# Fitting an antibody to a charged helical surface

The site considered here, on a helix-turn-helix protein from Rhizobium sp. BK376, mixes glutamates and lysines with leucines and a tyrosine. A binder must cover the nonpolar side chains while offering the charged ones partners that make up for the water they lose.

Target sequence: MPPPPLLRAARAILGLTQIQLGEKSGVAHTTVRRLEQSVADVKPETAYKLVLAFSELGIEFARPAAGVGWRLSLRTDKR

Starting antibody Fv: VH: QVQLKESGPGLVAPSQSLSITCTVSGFPLKYFAMNWVRQPPEKGLEWLGMIDKKGKTSYNSALKSRLSITKDNSKSQVFLKMNSLQTDDTARYYCAMRKSAARLSYWGQGTLVTVSA VL: NIMMTQSPSSLAVSAGEKVTMSCKSSQSLFDSKKNKNLLAWYQQKPGQSPKLLIYWASSRYSGVPDRFTGSGSGTDFTLTINSVQTEDLAVYYCHQSYSGSTFGGGTKLEIK

The prefixes H: and L: mark the antibody's heavy and light chains, and unprefixed residues belong to the target. Numbering is sequential along each chain. All structures and binding outcomes here come from computation rather than experiment. Each mutant is made from the running best, initially the starting Fv, and compared with it.

## H:Lys99 to Thr

This CDR-H3 change is predicted to be beneficial, and the mutant becomes the running best. Lysine forms a salt bridge with Glu56 and a hydrogen bond to the Lys24 backbone. Threonine gives up both, but hydrogen-bonds to Glu56 and still rests against it.

Elsewhere, H:Phe27 gains contact with Val51 and Leu52, and L:Ser62 with Leu57, while H:Phe32 leaves Lys49. The shorter side chain may let the antibody settle closer to the nonpolar residues.

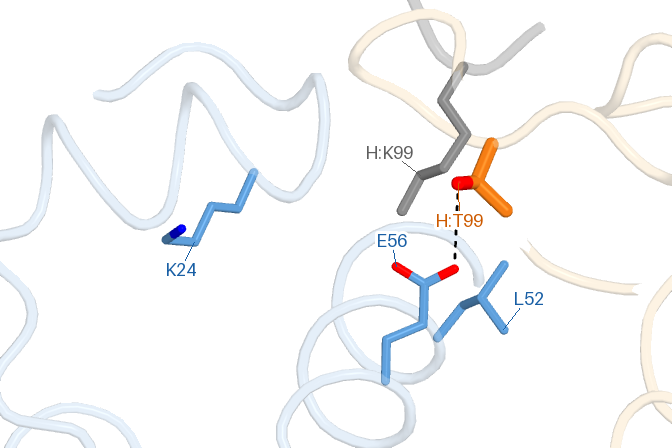
H:Lys99 (gray) to Thr (orange), with target residues Lys24, Leu52 and Glu56 in blue. Dashes in these pictures mark polar contacts in a single prediction; some don't hold up in repeat predictions, and the text doesn't count them.

## H:Pro28 to Tyr and H:Tyr106 to Arg

Together, these changes are predicted to diminish binding sharply and are discarded. In the running best, the CDR-H1 proline lies against Tyr48 and the CDR-H3 tyrosine against Leu52 and Glu56. The mutant cannot be placed reliably on the target, so its contacts are unknown, and neither change can be blamed alone.

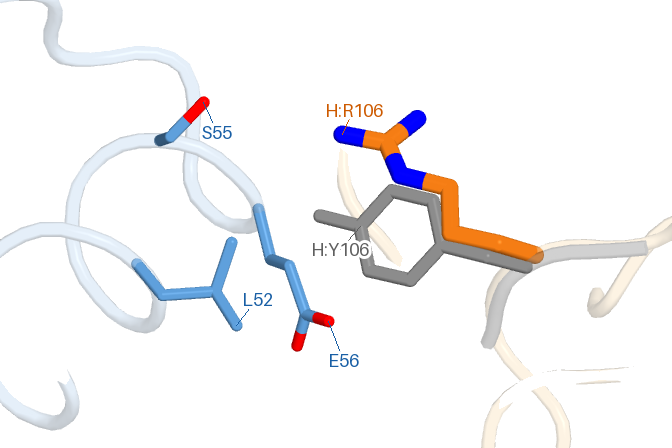
H:Tyr106 to Arg, with target Leu52, Ser55 and Glu56.

## H:Tyr31 to Ile and H:Phe32 to Leu

Replacing both CDR-H1 rings is predicted to be deleterious, so the running best stands. Isoleucine keeps the tyrosine's contacts with Glu45 and Tyr48 but misses Pro44, and leucine only grazes Leu52, where phenylalanine sits snugly. H:Ser100 gains a hydrogen bond to the target backbone as H:Arg103 loses one. The smaller aliphatic pair probably covers this helix less fully.

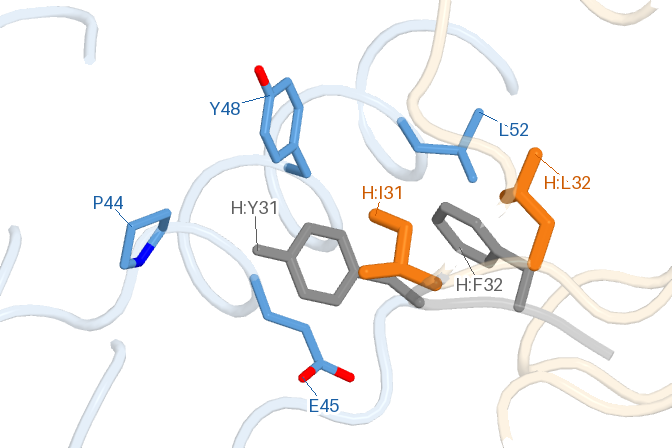
H:Tyr31 to Ile and H:Phe32 to Leu, with target Pro44, Glu45, Tyr48 and Leu52.

## H:Ser105 to Arg and H:Tyr106 to His

This CDR-H3 pair is predicted to diminish binding and is dropped. Despite its complementary charge, arginine merely leans on Glu56, where serine makes a hydrogen bond. Histidine scarcely reaches Leu52 and Glu56, and the salt bridge from L:Lys36 to Glu23 disappears. Either change could be responsible.

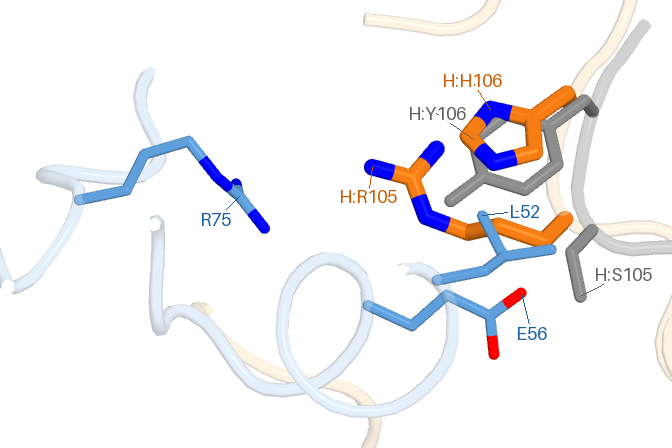
H:Ser105 to Arg and H:Tyr106 to His, with target Leu52, Glu56 and Arg75.

## H:Lys53 to Tyr

Tyrosine at this CDR-H2 position is predicted to be strongly deleterious, and lysine stays. Although close to the like-charged Lys49, the lysine forms a salt bridge with Glu45. Losing that bridge is a plausible cause, but the mutant yields no dependable bound structure in which to check.

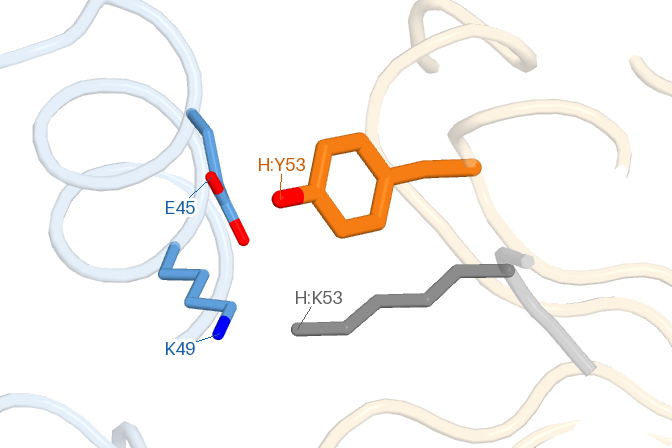
H:Lys53 to Tyr, with target Glu45 and Lys49.

## H:Phe27 to Tyr and L:Ser62 to Phe

The double mutant is predicted to boost binding, and both changes carry forward. In CDR-H1, tyrosine keeps the contacts with Tyr48 and Leu52 but loses Val51. In CDR-L2, serine touches Leu57 and hydrogen-bonds to the Glu56 backbone; phenylalanine forgoes that bond and spreads across Glu56, Leu57, Gly58, Arg75 and Asp77. The wider coverage may help, although this mutant cannot separate the two contributions.

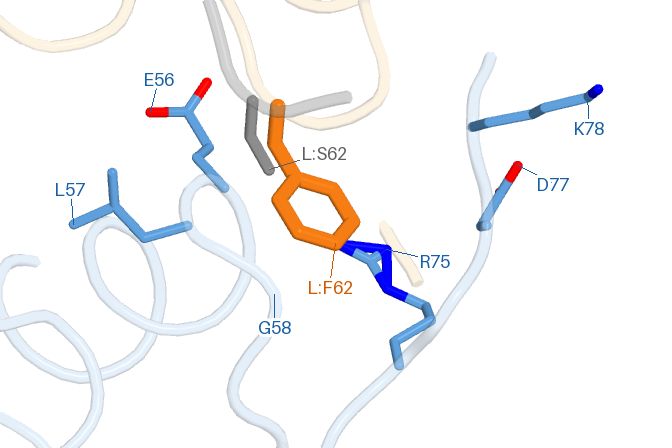
L:Ser62 to Phe, with target Glu56, Leu57, Gly58, Arg75 and Asp77.

## H:Tyr31 to Phe

Removing this CDR-H1 hydroxyl is predicted to be neutral, and the running best keeps tyrosine. Both rings lie against Pro44, Glu45 and Tyr48, which suggests that the hydroxyl adds little.

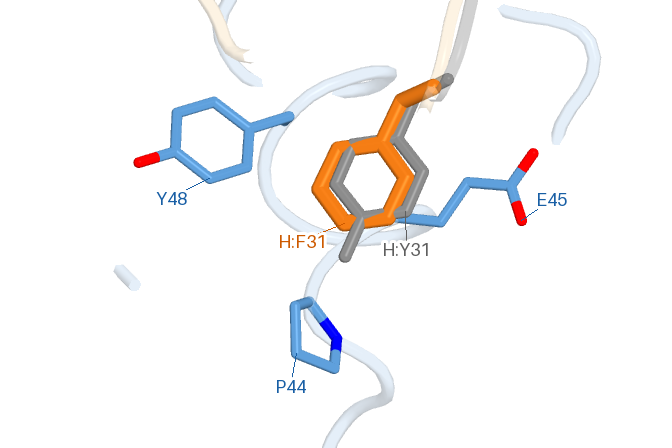
H:Tyr31 to Phe, with target Pro44, Glu45 and Tyr48.

## L:Ser59 to Asp

Aspartate in CDR-L2 is predicted to boost binding greatly and joins the running best. Serine has no lasting contact with the target, whereas the carboxylate forms a salt bridge with Lys24. The gain probably comes from pairing a target charge without giving up an existing contact.

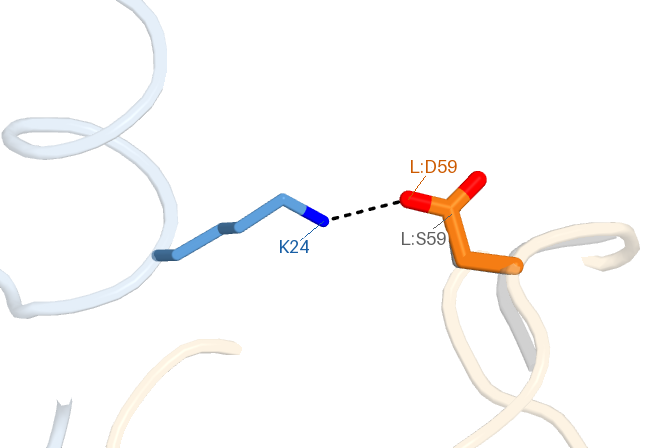
L:Ser59 to Asp, with target Lys24.

## H:Arg103 to Glu

This charge reversal in CDR-H3 is predicted to be deleterious and is not kept. Arginine donates a hydrogen bond to the Lys24 backbone and pairs with Glu56. Glutamate can do neither and finds no stable partner, which likely explains the loss.

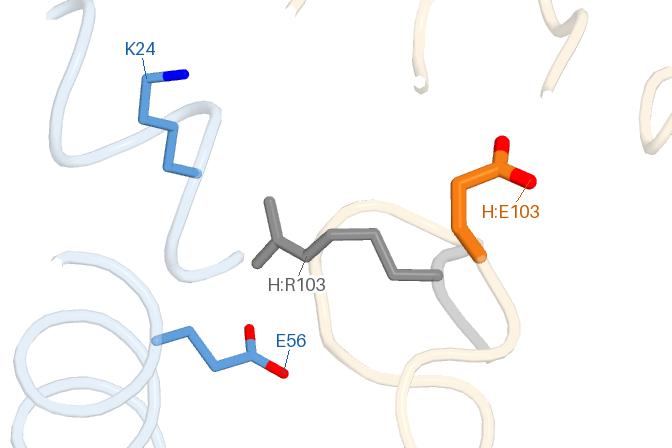
H:Arg103 to Glu, with target Lys24 and Glu56.

## H:Tyr106 to Leu

Leucine here is predicted to diminish binding, so tyrosine remains. The ring rests on Leu52, while leucine only brushes Leu52 and Glu56. Hydrogen bonds also vanish from H:Ser100 to the Ser25 backbone, H:Arg103 to the Lys24 backbone, and L:Tyr61 to Glu56. The ring may therefore help position other binder residues.

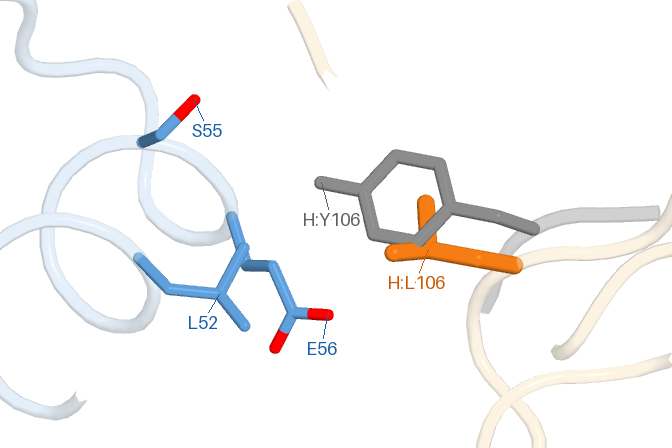
H:Tyr106 to Leu, with target Leu52, Ser55 and Glu56.

## H:Ala101 to Thr

Enlarging this CDR-H3 residue is predicted to be deleterious, and the mutant is set aside. Alanine makes no persistent contact, whereas threonine presses against Lys24. The contacts do not explain the outcome.

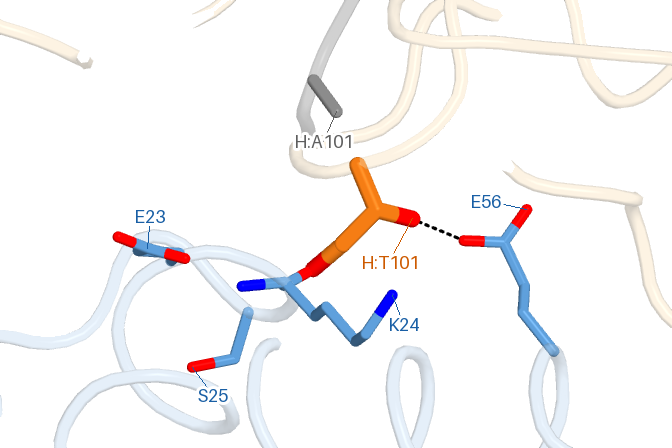
H:Ala101 to Thr, with target Glu23, Lys24, Ser25 and Glu56.

## H:Ser105 to Asn

The change is predicted to diminish binding, leaving the running best as it is. Serine hydrogen-bonds to Glu56, which asparagine hardly meets. H:Thr99 loses its packing against Glu56, L:Tyr61 its hydrogen bond to Glu56, and H:Arg103 its bond to the Lys24 backbone. New contacts, including hydrogen bonds from H:Tyr106 to Glu56 and L:Gln43 to Arg79, apparently fail to compensate. A small hydroxyl seems to suit this network better than a longer amide.

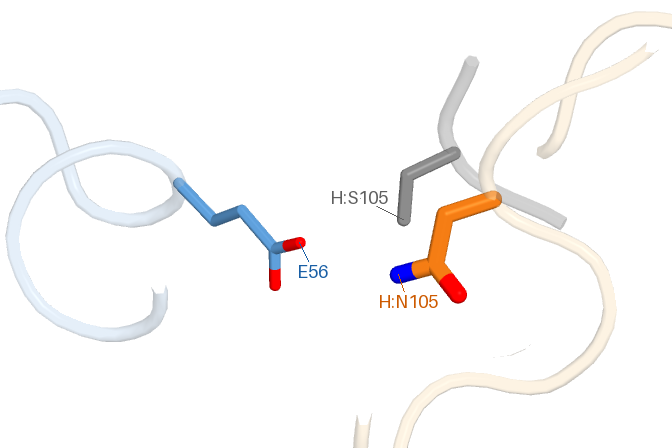
H:Ser105 to Asn, with target Glu56.

## H:Tyr106 to Asp

This mutant is predicted to be strongly deleterious and is discarded. It removes the ring from Leu52 and puts a negative charge beside Glu56. H:Met97 gains contact with Leu52, but H:Thr99 loses it, H:Ser100 no longer rests on Ser25, and H:Arg103 loses its bond to the Lys24 backbone. Repulsion on top of lost packing could explain why aspartate costs more than leucine.

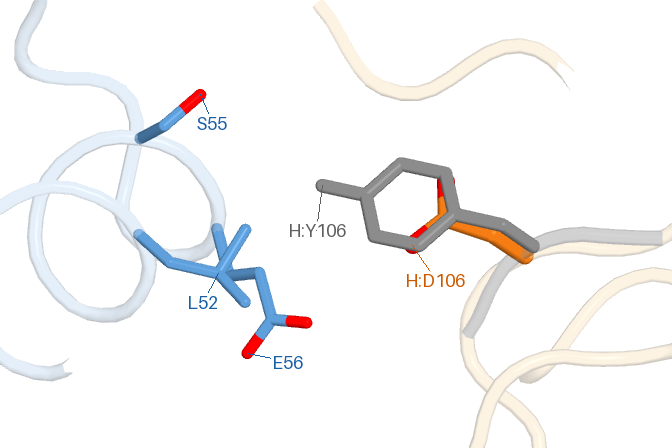
H:Tyr106 to Asp, with target Leu52, Ser55 and Glu56.

## L:Phe62 to Leu

A leucine at this CDR-L2 position is predicted to diminish binding, and phenylalanine is retained. In the current running best, the ring covers Leu57, Gly58 and Arg75, while leucine meets Glu56 and Gly58. A broad, flat side chain appears better able to span this patch.

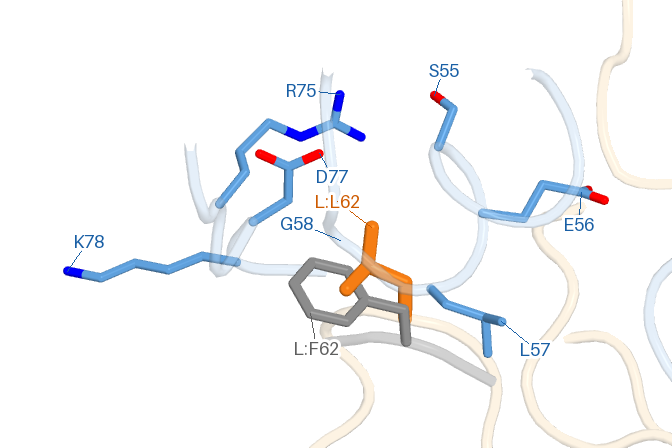
L:Phe62 to Leu, with target Glu56, Leu57, Gly58 and Arg75.

## L:Tyr55 to Phe and L:Tyr61 to Gly

The combination is predicted to be deleterious, so both tyrosines stay. Without its hydroxyl, framework residue L:55 loses its hydrogen bond to Lys24. Glycine in CDR-L2 gives up both a hydrogen bond and packing with Glu56, although H:Ser105 gains packing there. Either loss may account for the result.

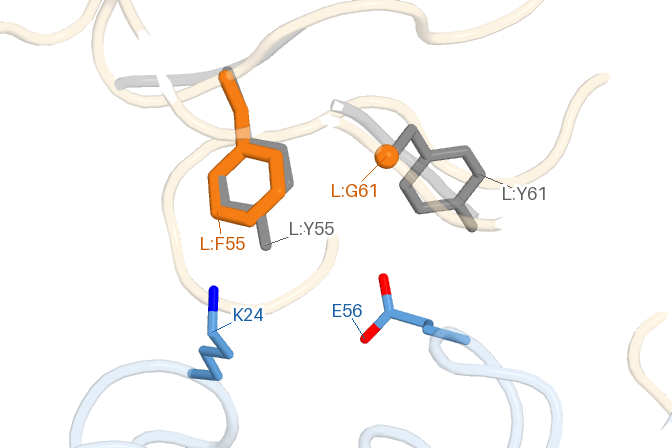
L:Tyr55 to Phe and L:Tyr61 to Gly, with target Lys24 and Glu56.

## H:Ser100 to Gly

Trimming this CDR-H3 side chain is predicted to diminish binding, and serine stays. It nestles against Ser25 and hydrogen-bonds to that residue's backbone, whereas glycine holds no steady contact. Added loop flexibility may contribute to the cost.

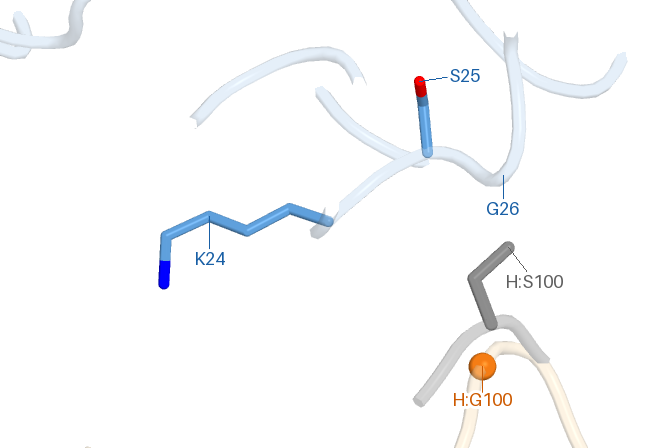
H:Ser100 to Gly, with target Lys24, Ser25 and Gly26.

## The resulting design and what the target wants

The overall best carries H:Phe27 to Tyr, H:Lys99 to Thr, L:Ser59 to Asp and L:Ser62 to Phe. Its interface is modelled with confidence, and it is predicted to bind far better than the starting Fv.

Final sequence: VH: QVQLKESGPGLVAPSQSLSITCTVSGYPLKYFAMNWVRQPPEKGLEWLGMIDKKGKTSYNSALKSRLSITKDNSKSQVFLKMNSLQTDDTARYYCAMRTSAARLSYWGQGTLVTVSA VL: NIMMTQSPSSLAVSAGEKVTMSCKSSQSLFDSKKNKNLLAWYQQKPGQSPKLLIYWASDRYFGVPDRFTGSGSGTDFTLTINSVQTEDLAVYYCHQSYSGSTFGGGTKLEIK

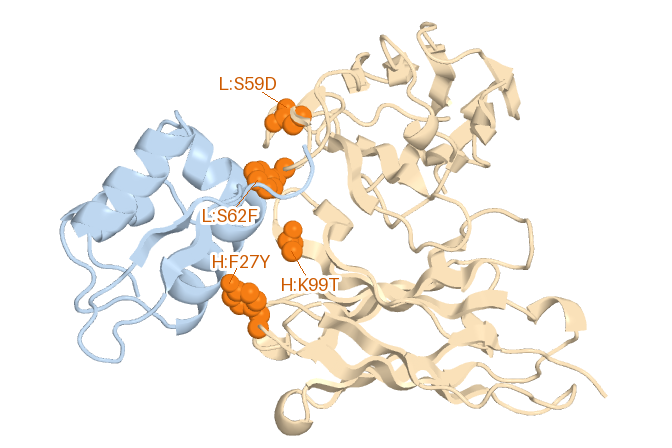
The whole complex, with the target pale blue, the binder pale orange and the changed side chains as orange spheres.

Along the helix bearing Tyr48 and Leu52, the predictions favor aromatic rings at H:27, H:31, H:32 and H:106, with the most direct evidence at H:106. Tyrosine and phenylalanine serve about equally at H:31. Phenylalanine at L:62 extends the coverage to Leu57, Gly58 and Arg75.

For the target's charges, they favor aspartate at L:59 facing Lys24, lysine at H:53 facing Glu45, and arginine at H:103 facing Glu56. Small hydroxyl residues suit H:99 and H:105 beside Glu56, and H:100 beside Ser25. The tyrosines at L:55 and L:61, tested only together, add hydrogen bonds to Lys24 and Glu56.

The predictions disfavor acidic residues at H:103 or H:106, aliphatic replacements for the interface rings, and extra bulk at H:101 or H:105. A salt bridge is not always the preferred option, as H:99 shows, so each contact is best judged together with its effect on the rest of the interface.